Mutating a minibinder against a RelE family toxin

The binder covers a helical face and an adjoining strand of its target, a RelE family toxin from a type II toxin-antitoxin system of Corynebacterium sp. The helices present arginines and lysines among leucine and valine side chains, while the strand carries glutamates.

Target sequence: MKRYEVELTREARKDLKGLEGSQRNMVLKALVKLQSEPLERGFRLGRRQGGDLTGLFKLVVGNRTIRVIYEVNEDNRITIVWVIAQRSNDECYELAYSRIPAIGSSEHRDRIRSLLDNAFGRSSGD

Starting binder, 63 residues: MKFPKDDGEFMAKYEDKMKKKPELAEKFFSLFYELFYGPPPPSDEEEARLFKELLRVMGEIEQ

Predicted complex (target, then binder):
Amino acid sequence: MKRYEVELTREARKDLKGLEGSQRNMVLKALVKLQSEPLERGFRLGRRQGGDLTGLFKLVVGNRTIRVIYEVNEDNRITIVWVIAQRSNDECYELAYSRIPAIGSSEHRDRIRSLLDNAFGRSSGD
Amino acid sequence: MKFPKDDGEFMAKYEDKMKKKPELAEKFFSLFYELFYGPPPPSDEEEARLFKELLRVMGEIEQ
């Protein structure tokens, strides 16, 4: 079985801790499943690009009230959770955009921005 | 370890699997308490490590 390491950004850890206990626990159970089936459990956002082993995904939890935005690197088998929010799709995507500057690596910032732009069908410059 | 009511119900769902893996159960309760009810970890990096370990342990309990 393929195994993925699941990490949460600093902001996503704050999101999780801010949930009511029953909702937080439902999210925890969902995140555990991303350790084995991150590509199958969520919805891919945007199109798969040729040669690209990194994608962005959305998972809906808690009777469709909580959205989890995460990225998956298939090559390194890492899943990074970006947003956990009781918010609309658009609000969650804007949260993901707003969290890009906190990323220390310029390569990672560019990759995430590209994935978000792909998902919305536009570039940040358009 | 004593948890609020909602967390107690959550723990009960794992009960049968945890009986077979008492070492994992101890790690799970300790990590869960520290992350959600204990004092803040000493650093952001340590908090990240603890969450990763919690998810790993939960995954092993579910197997």

All structures and effects on binding described here are computed predictions, not laboratory measurements.

At the start, binder helix 1 lies against target S22, R24, N25 and K29, and helix 2 against target K17, R24 and L28. Helix 3 runs from target R10 and R13, past the strand, to L31, V32 and Q35. Each trial mutates the current lead, the best binder so far, and is judged against it.

Trial 1. G8→K with F10→L leaves predicted binding about the same. Position 8 has no stable contact with the target in either form. Leucine at 10 rests against target N25 and K29 as phenylalanine does, suggesting that an aromatic ring is dispensable here. The starting design remains the current lead.

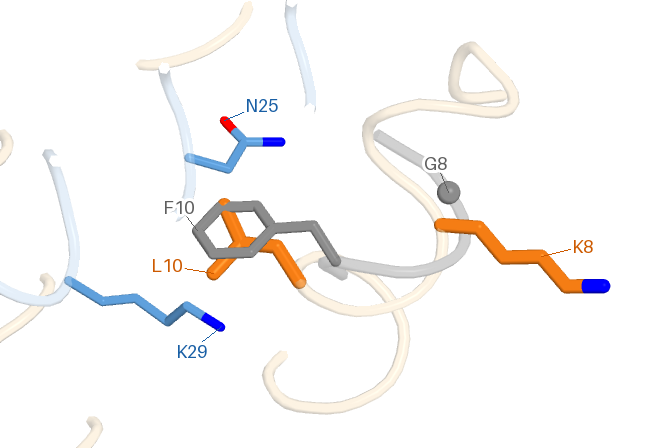
F10→L and G8→K with target N25 and K29; old side chains are gray, new ones orange and target residues blue. Here and below, any dashes link polar atoms that lie close in one sampled model; the discussion ignores those that don't recur across predictions.

Trial 2. D6→M with E47→R is predicted to impair binding severely. The variant cannot be placed reliably on the target. In the current lead, E47 forms salt bridges with target R13 and K17, so an arginine there plausibly meets repulsion, although any effect of replacing D6, beside target S22, cannot be separated out.

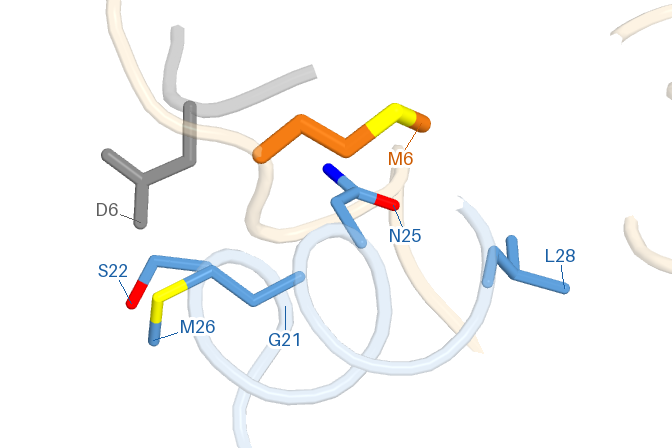
D6→M, overlaid on the current lead's pose, with target G21, S22 and N25.

Trial 3. F10→T with G59→L is computed to be roughly neutral. Threonine keeps the contact with target K29 but gives up N25, which binder M11 now meets. Leucine at 59 settles against target R3, V32 and Q35, which glycine only grazes, yet the added packing brings the pair no net advantage.

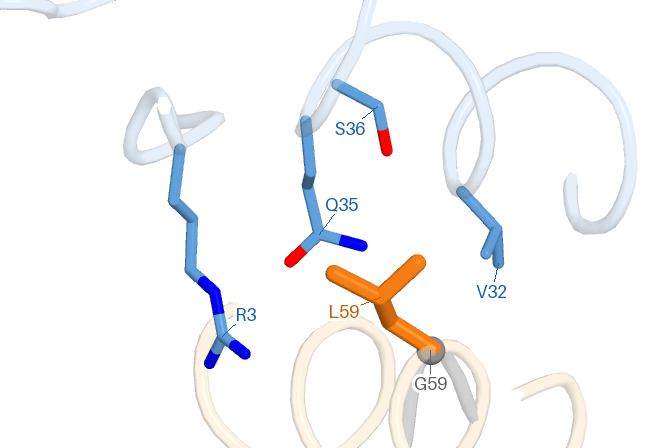
G59→L with target R3, V32 and Q35.

Trial 4. With F51→M and K52→A, the modelled interface holds about level. Methionine retains target R13 and L16 and exchanges K17 for L8. Alanine gives up the salt bridges from binder K52 to target E5 and E7, which suggests that these charge pairs along the strand contribute little.

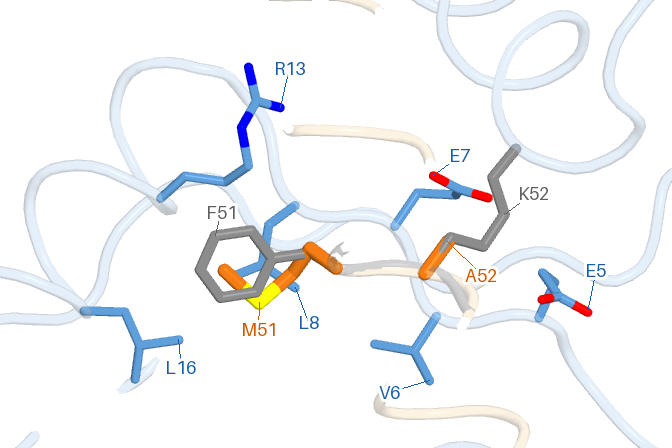
F51→M and K52→A with target E5, E7, L8, R13 and L16, the old binder overlaid on the new pose.

Trial 5. E47→K with F51→H is expected to hurt greatly. No dependable binding pose emerges. Lysine would bring positive charge to target R13 and K17, while histidine would put a more polar ring against target L16. Either could be costly, though the charge reversal echoes trial 2.

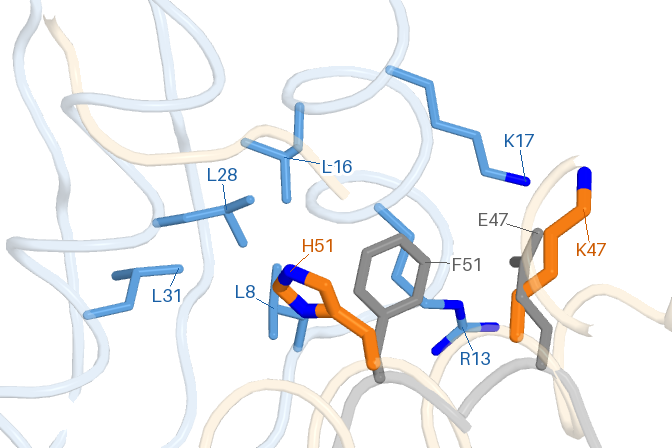
F51→H and E47→K, overlaid on the current lead's pose, with target R13, L16 and K17.

Trial 6. L55→E with R56→E is computed to be strongly unfavorable. The binder's placement becomes uncertain. In the current lead, L55 sits against target V6 and L31, a nonpolar setting that probably suits a carboxylate poorly. Binder R56 only skims target R3, E5 and Q35, but a glutamate there might also repel E5.

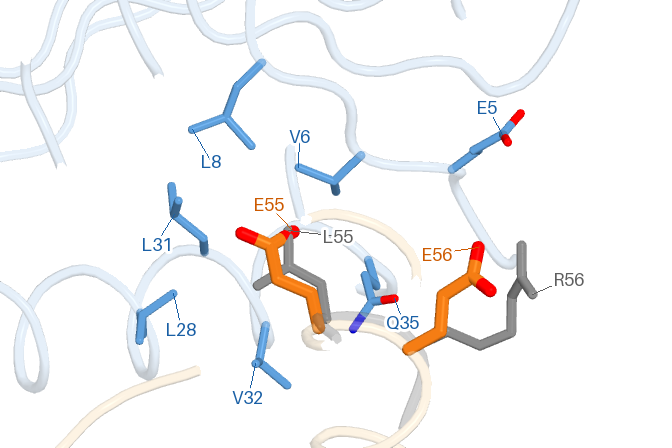
L55→E and R56→E, overlaid on the current lead's pose, with target E5, V6, L31 and Q35.

Trial 7. E60→V with E62→Q is expected neither to help nor to hurt. Position 60 loses a marginal contact with target R3, glutamine at 62 lies more fully against target V32, and binder R56 reaches target E5. The end of helix 3 appears to tolerate losing these negative charges.

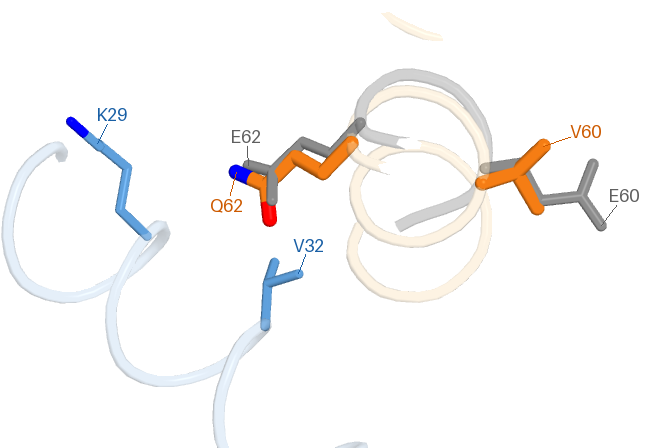
E62→Q and E60→V with target K29 and V32, the old binder overlaid on the new pose.

Trial 8. D44→H with F51→M makes little difference to predicted binding. Histidine stays against target R10 and trades the salt bridge to R13 for a backbone hydrogen bond. Methionine again meets target L8, R13 and L16, supporting the view that a flexible hydrophobic chain can stand in for the ring at 51.

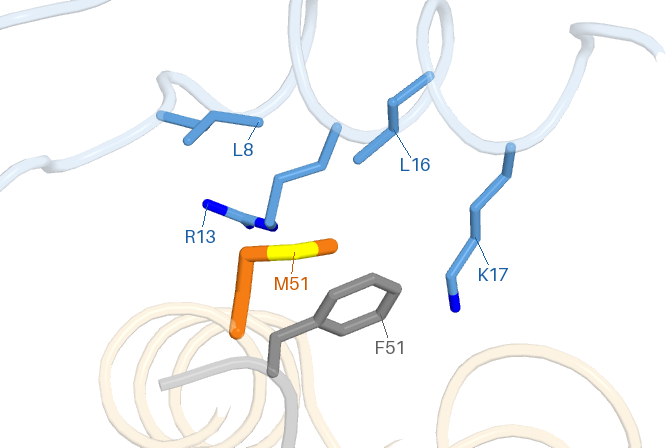
F51→M with target L8, R13, L16 and K17.

Trial 9. With F36→E and D44→E, the modelled interface deteriorates sharply. Glutamate at 36 gains a salt bridge to target R24 but loses the ring's packing against K17 and L28, and binder F32 also leaves L28. Position 44 shifts its salt bridge from target R13 to R10. Since glutamate at 44 is a conservative change, uncovering nonpolar surface is the likelier cause.

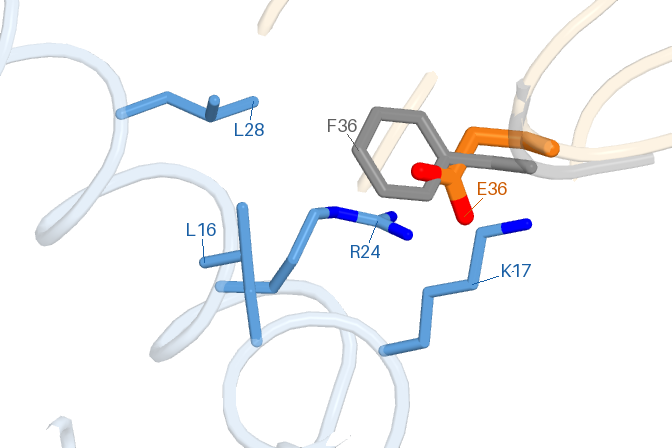
F36→E with target L16, K17, R24 and L28.

Trial 10. L54→E with L55→Q is predicted to impair binding greatly. The variant finds no well-defined position on the target. The original leucines cover target L28, V6 and L31, and polar replacements would probably have to shed water there without finding compensating partners.

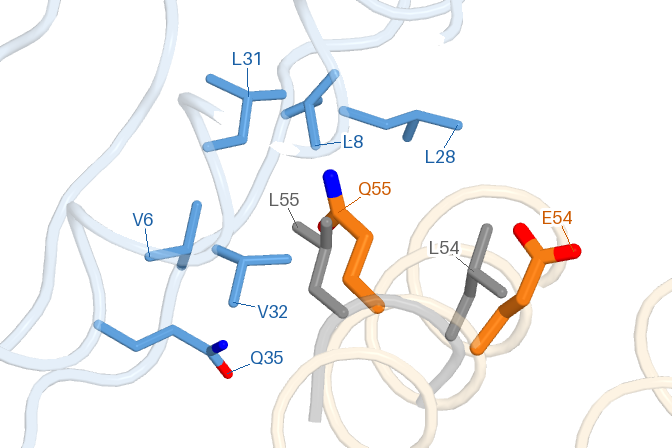
L55→Q and L54→E, overlaid on the current lead's pose, with target V6, L28 and L31.

Trial 11. F32→Y with A48→Q is computed to be about neutral. Tyrosine keeps target L28 and adds hydrogen bonds to R24 and N25. Glutamine meets target E7 and bonds to the backbone of L8, while binder L35 loses its backbone hydrogen bond to target K17. The new bonds may do little more than replace those made with water.

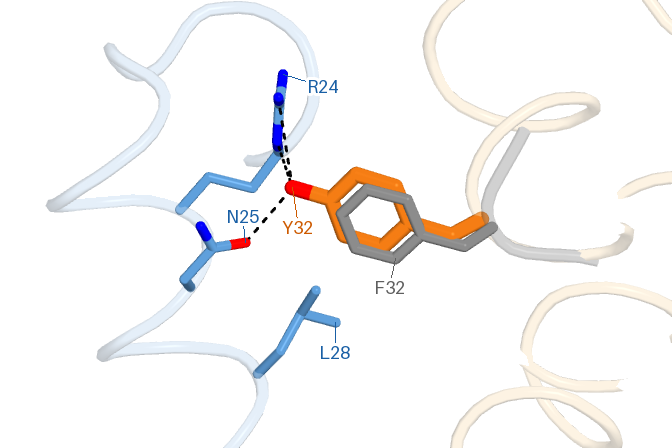
F32→Y with target R24, N25 and L28.

Trial 12. D44→E with E47→D leaves predicted binding essentially unchanged. Position 44 still pairs with target R13, and 47 with R13 and K17, so charge seems to matter more than chain length. Elsewhere, binder F32 parts from target L28, and binder L35 loses its hydrogen bond to target K17.

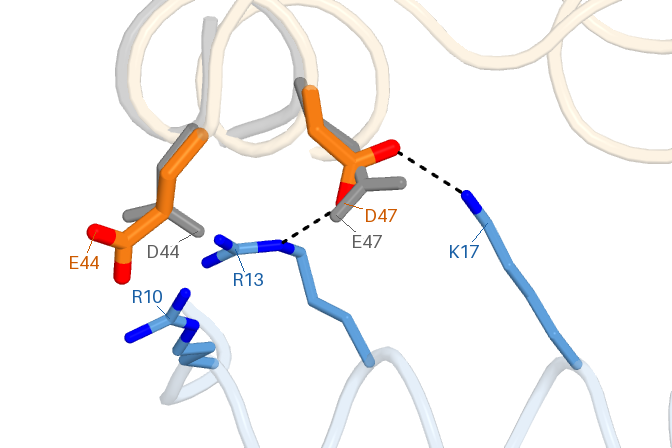
E47→D and D44→E with target R10, R13 and K17.

Trial 13. D6→A with E62→L is predicted to improve binding. Alanine still touches target S22 but removes a negative charge near target E20, plausibly relieving repulsion. Leucine at 62, like the glutamate, only brushes target V32. Binder Y14 takes over from F10 against target K29 and adds a hydrogen bond. Neither mutation is tested alone, and both pass into the current lead.

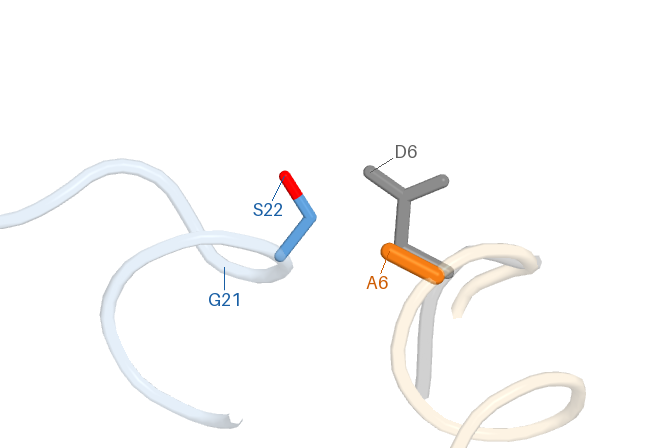
D6→A with target G21 and S22.

Trial 14. With P4→S and E47→D, the modelled interface improves. Position 4, in a loop, has no lasting target contact before or after. Aspartate at 47 keeps the salt bridges to target R13 and K17 but no longer packs against R13. Binder F32 gains target R24, while binder A6 loosens from target S22, and binder L35 and Y37 lose hydrogen bonds. These contacts do not explain the gain. The variant becomes the current lead.

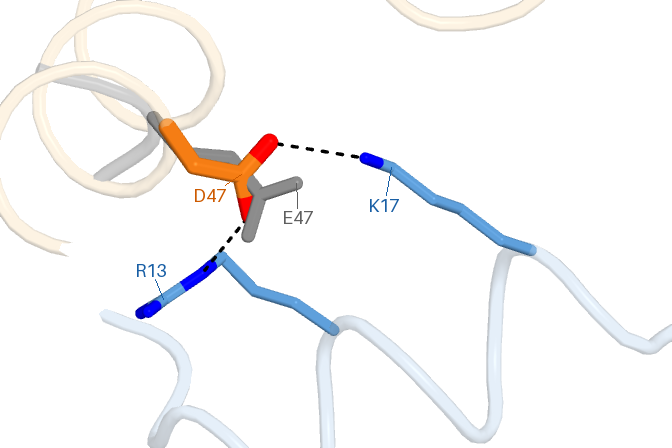
E47→D with target R13 and K17.

Trial 15. D7→E with D47→E is computed to be highly unfavorable. Glutamate at 7 keeps the salt bridge to target R24 but loses the hydrogen bond to N25. Glutamate at 47 keeps its salt bridges and regains packing against target R13. Because earlier leads carry E47, a need for the shorter acid at 7 is plausible, but the reversion may share the cost.

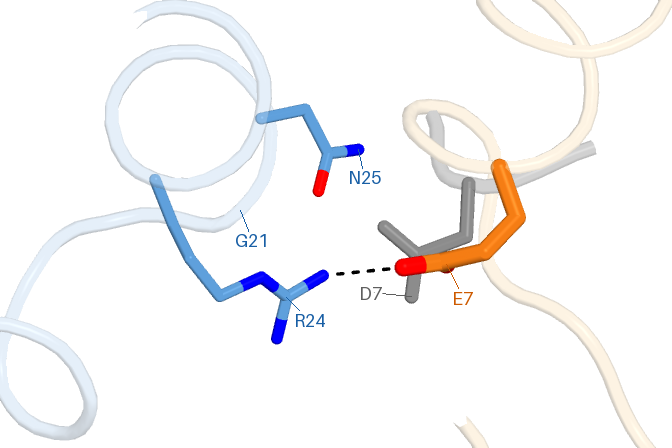
D7→E with target G21, R24 and N25.

Trial 16. L35→A with L55→Y is expected to hurt. Position 35 remains at the fringe of target K17. Tyrosine keeps target L31 and the backbone hydrogen bond with Q35, but leaves V6 for L8 and L28, while binder L54 loses L28. The larger ring may disturb a fit that suits leucine.

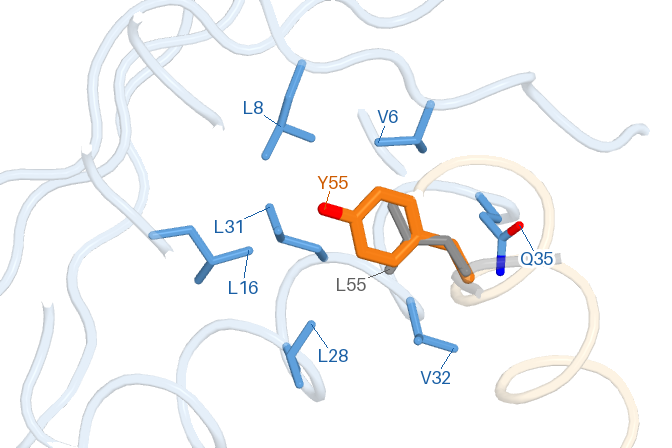
L55→Y with target V6, L8, L28, L31 and Q35.

Trial 17. With F36→M and L54→A, the modelled interface deteriorates severely. Methionine preserves the contacts with target R24 and L28, but alanine no longer reaches L28. Binder M58 also loses that leucine, although binder F32 moves onto it from target R24. Thinner hydrophobic cover is a likely reason, and either mutation may contribute.

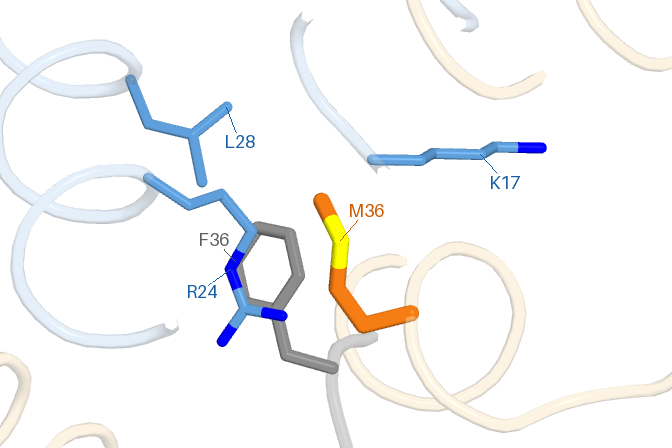
F36→M with target K17, R24 and L28.

Trial 18. A6→P with A48→N has little predicted effect on binding. Proline firms up a faint contact with target S22. Asparagine lies against target E7 and R13 and hydrogen-bonds to E7, where alanine only grazes R13. As in trial 11, new polar contacts from position 48 come with no net gain, and the current lead stands.

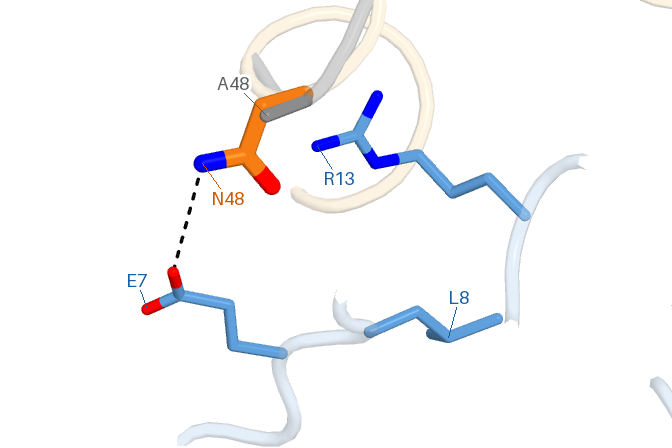
A48→N with target E7, L8 and R13.

The best design overall is that of trial 14. It carries P4→S, D6→A, E47→D and E62→L, and is predicted to bind far better than the starting design.

Final binder: MKFSKADGEFMAKYEDKMKKKPELAEKFFSLFYELFYGPPPPSDEEDARLFKELLRVMGEILQ

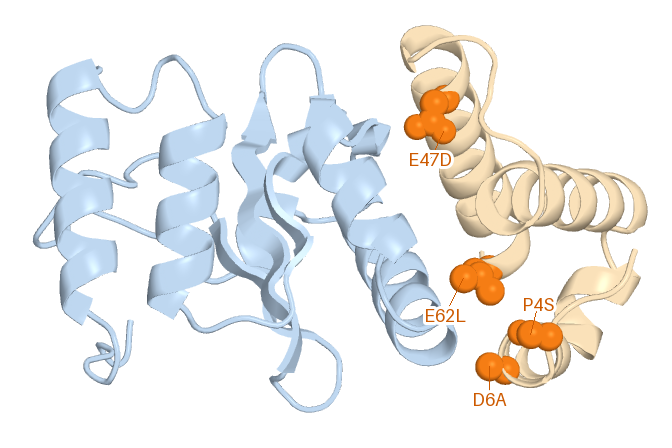
The final complex, with the target pale blue, the binder pale orange and side chains that differ from the start as orange spheres.

The predictions favor a hydrophobic center, with binder F36, L54, L55 and M58 covering target V6, L28, L31 and V32. Every variant that puts a polar residue at 36, 54 or 55 fares much worse, as does the one pairing methionine at 36 with alanine at 54. Leucine also appears preferable to tyrosine at 55. Position 51, against target R13 and L16, accepts phenylalanine or methionine.

Around this center, the predictions favor acids facing the target's basic residues: aspartate at binder 7 for target R24 and neighboring N25, and an acid at 47, aspartate in the best design, for target R13 and K17. They argue against positive charge at 47, a longer acid at 7 and, probably, an acid at 6 near target E20. Binder Y14 adds a ring and a hydrogen bond at target K29. Positions 10, 32, 44 and 52 are more permissive, and extra contacts from 48 or 59 bring no evident benefit. Since all mutations come in pairs, each preference for a single position remains an inference.